Designing a nanobody against PTS sorbose transporter subunit IIC

The target was PTS sorbose transporter subunit IIC from Bacillaceae, possibly a single domain of it: MKVQVLKPVFAETASQLVNTASRFPETILLRKEHWVVDAKSLLGVLALSLQPGQTLEITVENGELEGIKEAFLSLDLFKKA

The starting nanobody, numbered sequentially along its chain: QVQLVESGGGLVQAGGSLRLSCAASGSIGSIEAMGWYRQAPGKERELVAAILSDGRTIYADSVKGRFTISRDNAKNTVYLQMNSLKPEDTAVYYCNFLILRPVGGGRRLYDYWGKGTPVTVSS

Predicted structure:
Amino acid sequence: MKVQVLKPVFAETASQLVNTASRFPETILLRKEHWVVDAKSLLGVLALSLQPGQTLEITVENGELEGIKEAFLSLDLFKKA
Amino acid sequence: QVQLVESGGGLVQAGGSLRLSCAASGSIGSIEAMGWYRQAPGKERELVAAILSDGRTIYADSVKGRFTISRDNAKNTVYLQMNSLKPEDTAVYYCNFLILRPVGGGRRLYDYWGKGTPVTVSS
Repeated sequence: MKVQVLKPVFAETASQLVNTASRFPETILLRKEHWVVDAKSLLGVLALSLQPGQTLEITVENGELEGIKEAFLSLDLFKKA
Repeated sequence: QVQLVESGGGLVQAGGSLRLSCAASGSIGSIEAMGWYRQAPGKERELVAAILSDGRTIYADSVKGRFTISRDNAKNTVYLQMNSLKPEDTAVYYCNFLILRPVGGGRRLYDYWGKGTPVTVSS
């Protein structure tokens, strides 16, 4: 799933993203340009330095994306791109 | 494999200072971020400070102005200078490195954790 970032992802919003990802047993990957981080990694999410207008791809290594997609979109950090 | 070794913890009086160090050794790819977390008894692990590859720093609100994160890239080492210590800073402190491994054909970044170093701040 490709999304566009709506808000800077830092401290509190990065923690919200990580906590949401951690609700799921699946490995969830955030893909920005060349880099791939685990969505459950707070340091990884911070290192991506997500800013409004940037494009991000969300993928699941083993399992279905649809339930995870709804949880991530409900954060108001992303919109479908 | 990558090993992270923390040092510098211990017992200190309130108002005192400690300097934590964490060095990475082993077969290391590119280090993209370094950070310090802490976990107090009965609480969840929380981010204390992070330093990104471009030099930007991030601090928890509870430590801003008292703690300073720094690094020595030649030594693959991150530091945490802790000043004006308070009893509520008592915790086990863990270092965390985000490292790019060249294996797998992708640019996936992996977290590595130290074993932790206890810090006790007495009143």

All structures and binding effects described here were computed, and none were measured.

The first round substituted R to I at binder position 56 in CDR2, where the arginine hydrogen-bonded to the target's S49. Once this substitution was made, the predicted interaction was preserved at about the starting level. I56 found no lasting contact, which suggested that the bond to S49 contributed little.

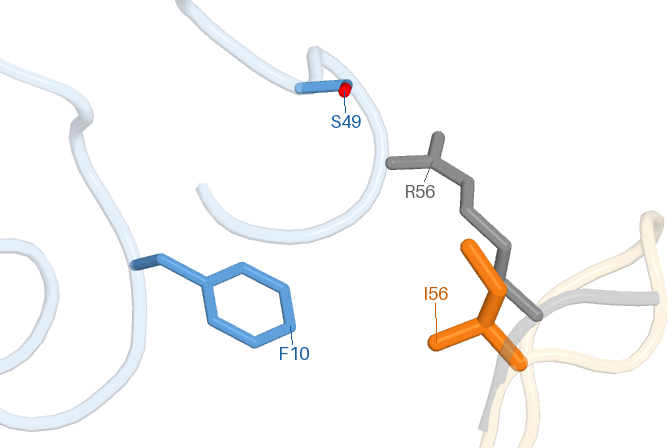
R to I at position 56 near target F10 and S49, with the old side chain gray, the new one orange and target residues blue. The close-ups each come from a single predicted structure, whose polar contacts are dashed; some don't hold up in repeat predictions, and the text doesn't count them.

The next round replaced the same arginine and its bond to target S49, this time with R to Q. The variant showed essentially unchanged predicted binding. Glutamine can form hydrogen bonds, yet Q56 settled on no target partner. The starting design remained the running best.

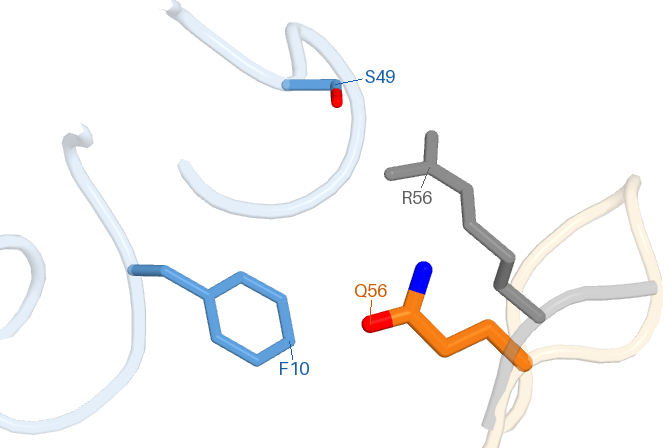
R to Q at position 56, with target F10 and S49.

In CDR1, A33 rested against L43 in a target helix. A to F at position 33 likely made the nanobody a much looser binder. F33 reached target L43 and A47, but binder N96 lost L43, binder L98 lost G44 and binder R107 lost H34. The large nonpolar ring probably disturbed the surrounding fit.

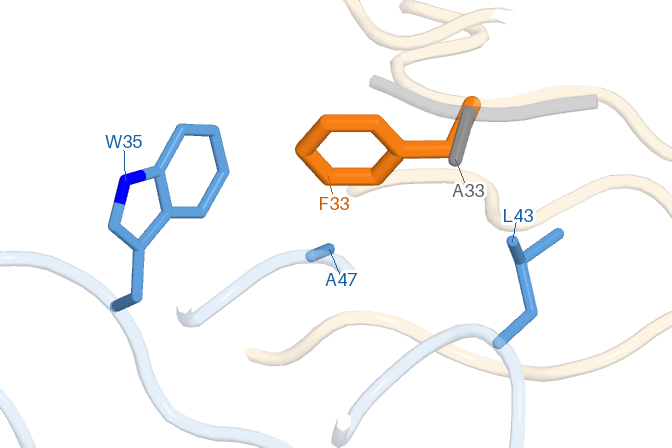
A to F at position 33, with target W35, L43 and A47.

R107 in CDR3 lay against target H34 and shared a backbone hydrogen bond with V36 in a target strand. When R to L was introduced at position 107, the prediction was looser binding. L107 only grazed target H34, W35 and V36, and the backbone bond was gone. A side chain can apparently influence whether its own backbone pairs with the target.

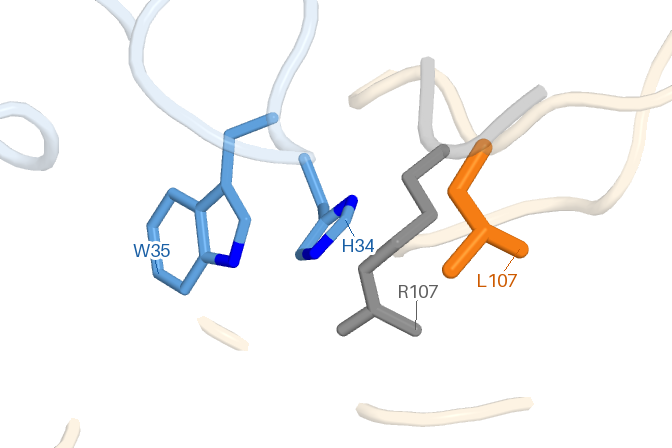
R to L at position 107, with target H34 and W35.

The neighbouring binder residue, R108, leaned on target V36. Against the target, R to K at position 108 made for a worse predicted binder. K108 kept both the positive charge and the contact with V36, so the contacts did not explain the decline.

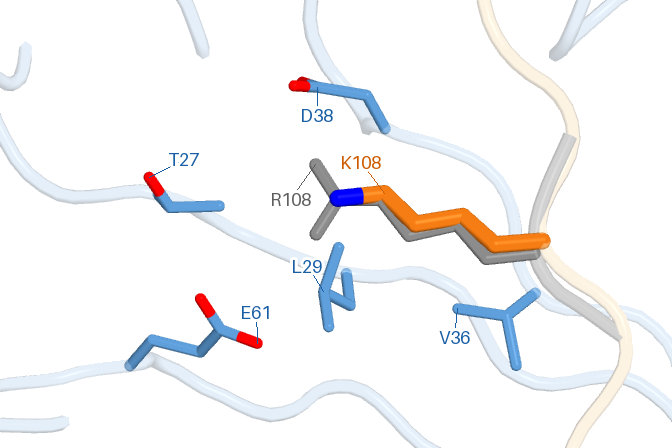
R to K at position 108, with target T27, L29, V36, D38 and E61.

Next came M to P at position 34 in CDR1, where the methionine only brushed target L43. Once proline was in place, the predicted interaction was severely undermined, and no reliable bound arrangement emerged. Proline restricts the backbone and lacks an amide hydrogen, so it may have distorted the structure supporting CDR1.

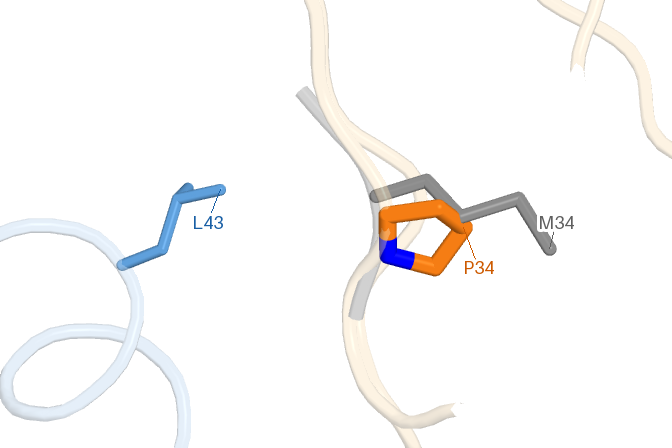
M to P at position 34, with target L43.

The following round substituted A to L at position 33, the alanine beside target L43. This variant showed far poorer predicted binding. L33 touched target L43 and A47, and binder Y37 and L47 also gained contact with L43, but binder R56 lost S49 and binder L98 lost G44. As with phenylalanine, added nonpolar bulk seemed to shift the fit, and the new contacts did not compensate.

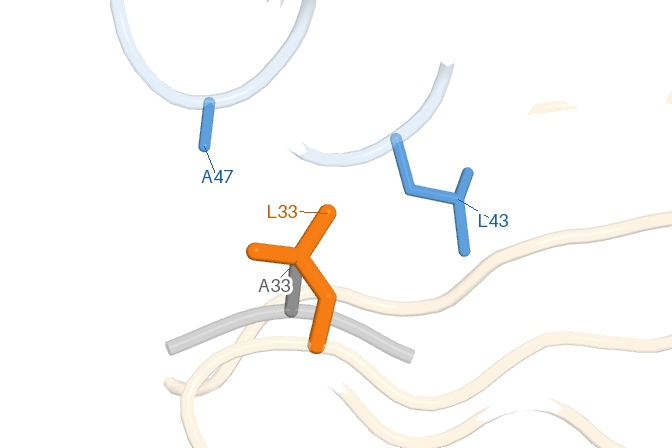
A to L at position 33, with target L43 and A47.

L52 in CDR2 made a hydrophobic contact with target L46. R to replace it, the substitution L to R at position 52, likely made the nanobody a looser binder than the running best. R52 hydrogen-bonded to target S49 and the backbone of L46, while binder R56 gave up its bond to S49. These polar bonds, which compete with water, were probably a poor exchange for leucine against leucine.

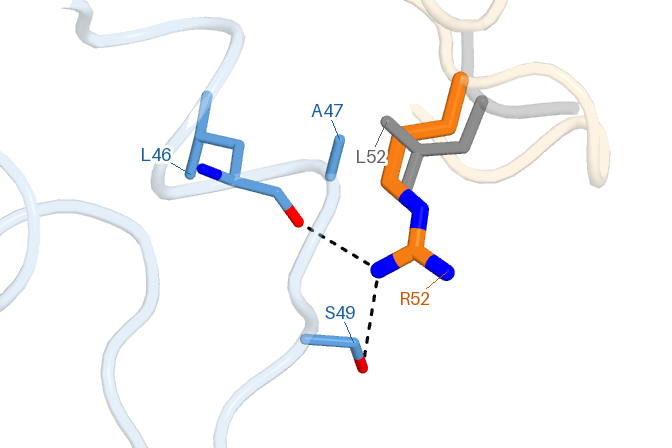
L to R at position 52, with target L46, A47 and S49.

L98 in CDR3 sat against target L43 and G44. With L to H introduced at position 98, predicted binding was much looser, and the complex could not be modelled with confidence. Glycine leaves room for a close approach to the helix, and a rigid, polar ring probably suited that spot less well than leucine.

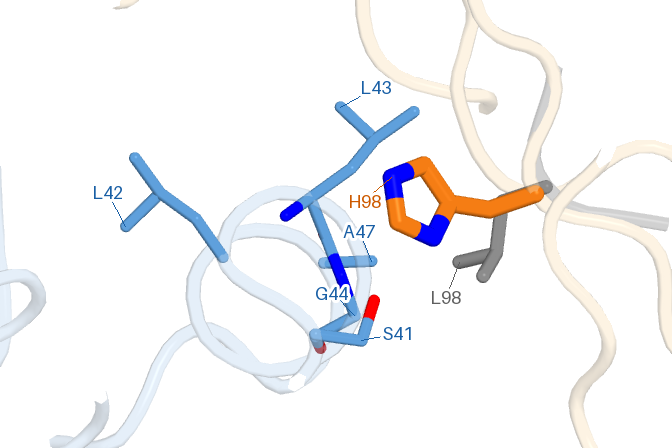
L to H at position 98, laid onto the earlier design's pose, with target S41, L42, L43, G44 and A47.

Further along CDR3, D111 hydrogen-bonded to target S41. D to Y at position 111 made for a far worse predicted binder. Y111 bonded to the backbone of target D38 and lay against S41 and G44. However, binder R107 and L109 lost their backbone bonds to target V36, and binder R108 lost its contact there. Replacing the short, polar anchor with a ring appeared to pull CDR3 off the strand.

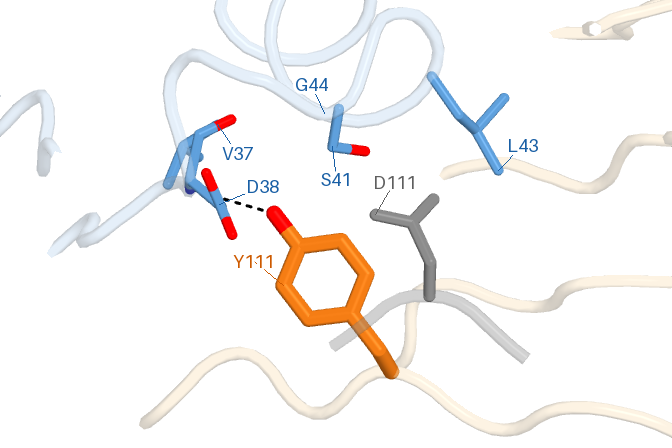
D to Y at position 111, with target V37, D38, S41, L43 and G44.

Another round returned to binder R56 and its bond to target S49. Once R to Y was made at position 56, the predicted interaction stayed about as in the running best, still the starting design. Y56 held no consistent target contact. Aliphatic, polar and aromatic replacements had all been tolerated, so this side chain seemed dispensable.

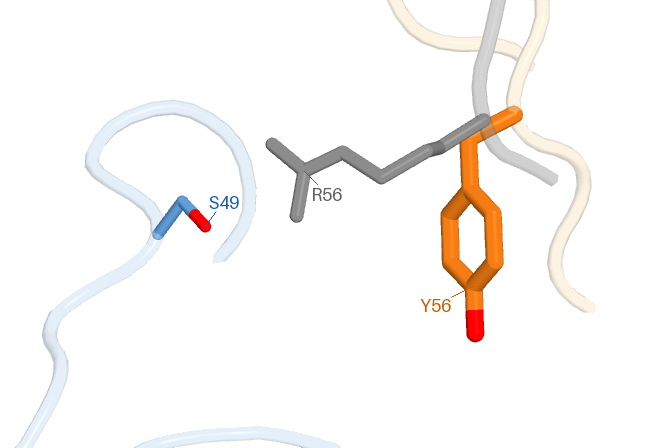
R to Y at position 56, with target S49.

Then came A to N at position 33, where the binder's alanine met target L43. The variant showed better predicted binding and became the running best. N33 kept the contact with L43 and added a hydrogen bond to its backbone, although binder R56 lost its bond to target S49. Asparagine is not much smaller than leucine, so the likely distinction was its amide, which could satisfy a backbone group as leucine and phenylalanine could not.

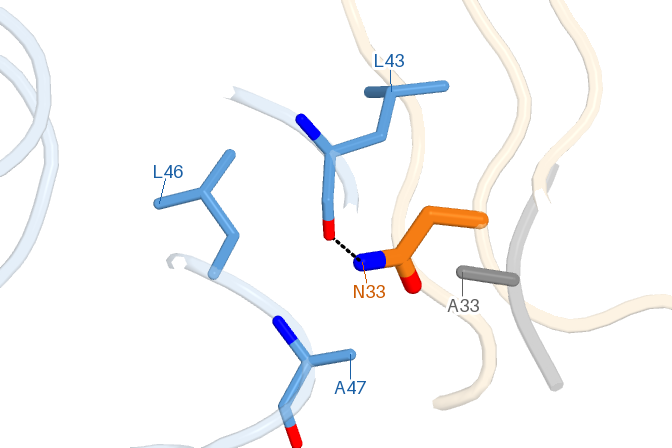
A to N at position 33, with target L43, L46 and A47.

In the design carrying N33, binder R107 lay against target H34 and W35 and paired with the backbone of V36. R to Y at position 107 likely made the binder neither tighter nor looser, and it was not carried forward. Y107 rested on W35 and formed backbone bonds with H34 and V36. Unlike leucine, arginine and tyrosine both end in a flat group, which may have helped hold the pairing beside the target's aromatic residues.

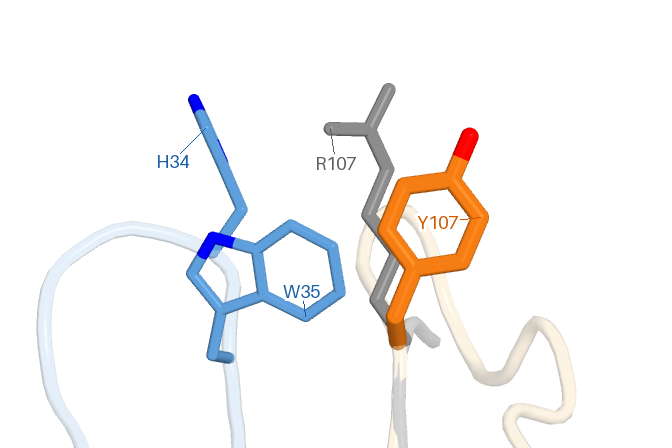
R to Y at position 107, with target H34 and W35.

A50 in CDR2 made only glancing contact with target L43. When A to R was introduced at position 50, predicted binding loosened sharply, with no dependable placement on the target. A long, charged side chain probably could not be accommodated so near the hydrophobic helix face.

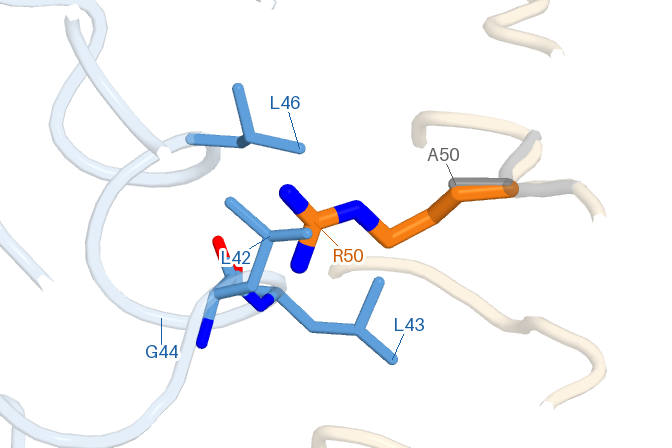
A to R at position 50, laid onto the earlier design's pose, with target L42, L43, G44 and L46.

The next substitution was D to G at position 111, the binder's link to target S41. It made for a far worse predicted binder, and the model found no convincing complex. Both removing and enlarging this side chain had now been costly, suggesting that aspartate's bond to S41 helped position CDR3. Glycine's flexibility may have added to the loss.

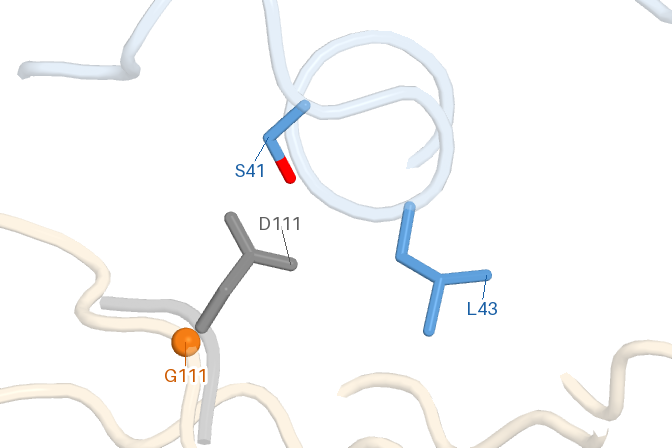
D to G at position 111, with target S41 and L43.

G106 in CDR3 had no stable contact with the target. Once G to L was made at position 106, the predicted interaction was strengthened, and this design, with N33 and L106, became the running best. L106 settled against target H34 and V36, while binder L100 lost contact with target W35. Leucine probably covered surface that glycine had left unused, and may also have steadied the loop.

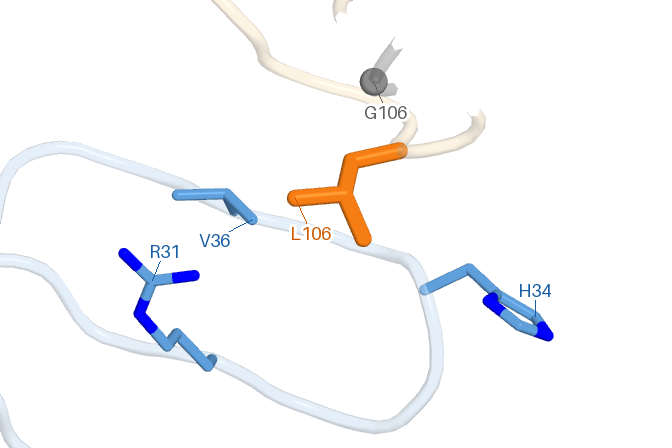
G to L at position 106, with target R31, H34 and V36.

In that design, binder R108 touched target L29 and V36. The variant with R to Y at position 108 showed better predicted binding and became the running best. Y108 kept V36 but no longer touched L29, so the contacts alone did not account for the gain. Since lysine had fared worse than arginine, a broad, flat group may suit this strand surface better than a slender, flexible one.

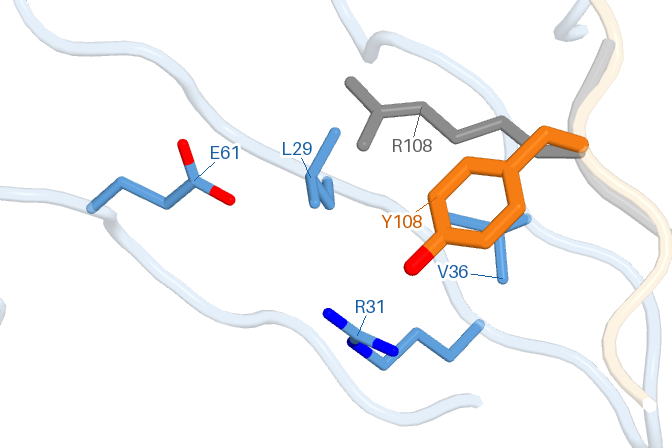
R to Y at position 108, with target L29, R31, V36 and E61.

The best design overall carried A to N at position 33, G to L at position 106 and R to Y at position 108. Its predicted binding was far better than at the start, and its interface was modelled with confidence.

The final sequence: QVQLVESGGGLVQAGGSLRLSCAASGSIGSIENMGWYRQAPGKERELVAAILSDGRTIYADSVKGRFTISRDNAKNTVYLQMNSLKPEDTAVYYCNFLILRPVGGLRYLYDYWGKGTPVTVSS

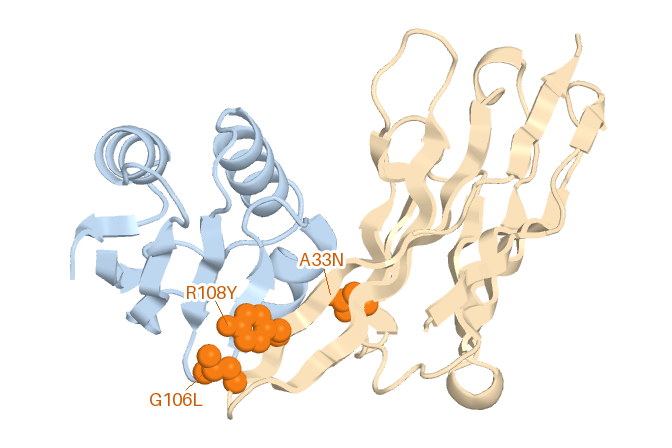
The whole final complex, with the target pale blue, the binder pale orange and the side chains that differ from the start as orange spheres.

The predictions favored a binder that held two parts of this target. The first was the helical face from L42 to L46, together with nearby F10. Binder L47 covered L42, binder L52 and I58 covered L46 and F10, binder N96 met L43, and binder L98 met L43 and G44. Leucine was preferred to the polar replacements tried at 52 and 98, whereas position 33 favored a compact amide able to bond to the backbone of target L43. Binder R56 ended up against target F10, but its identity had mattered little when tested.

The second was the target's stretch from H34 to V37, which paired with the binder's backbone at 107 and 109, with binder L109 also covering W35 and V37. Here the predictions favored leucine at 106, arginine or tyrosine at 107, tyrosine at 108, and aspartate at 111 to bond with target S41. They disfavored nonpolar bulk at 33, proline at 34, arginine at 50 or 52, histidine at 98, leucine at 107, lysine at 108, and tyrosine or glycine at 111. New contacts tended to help only when the helix packing and strand pairing stayed in place.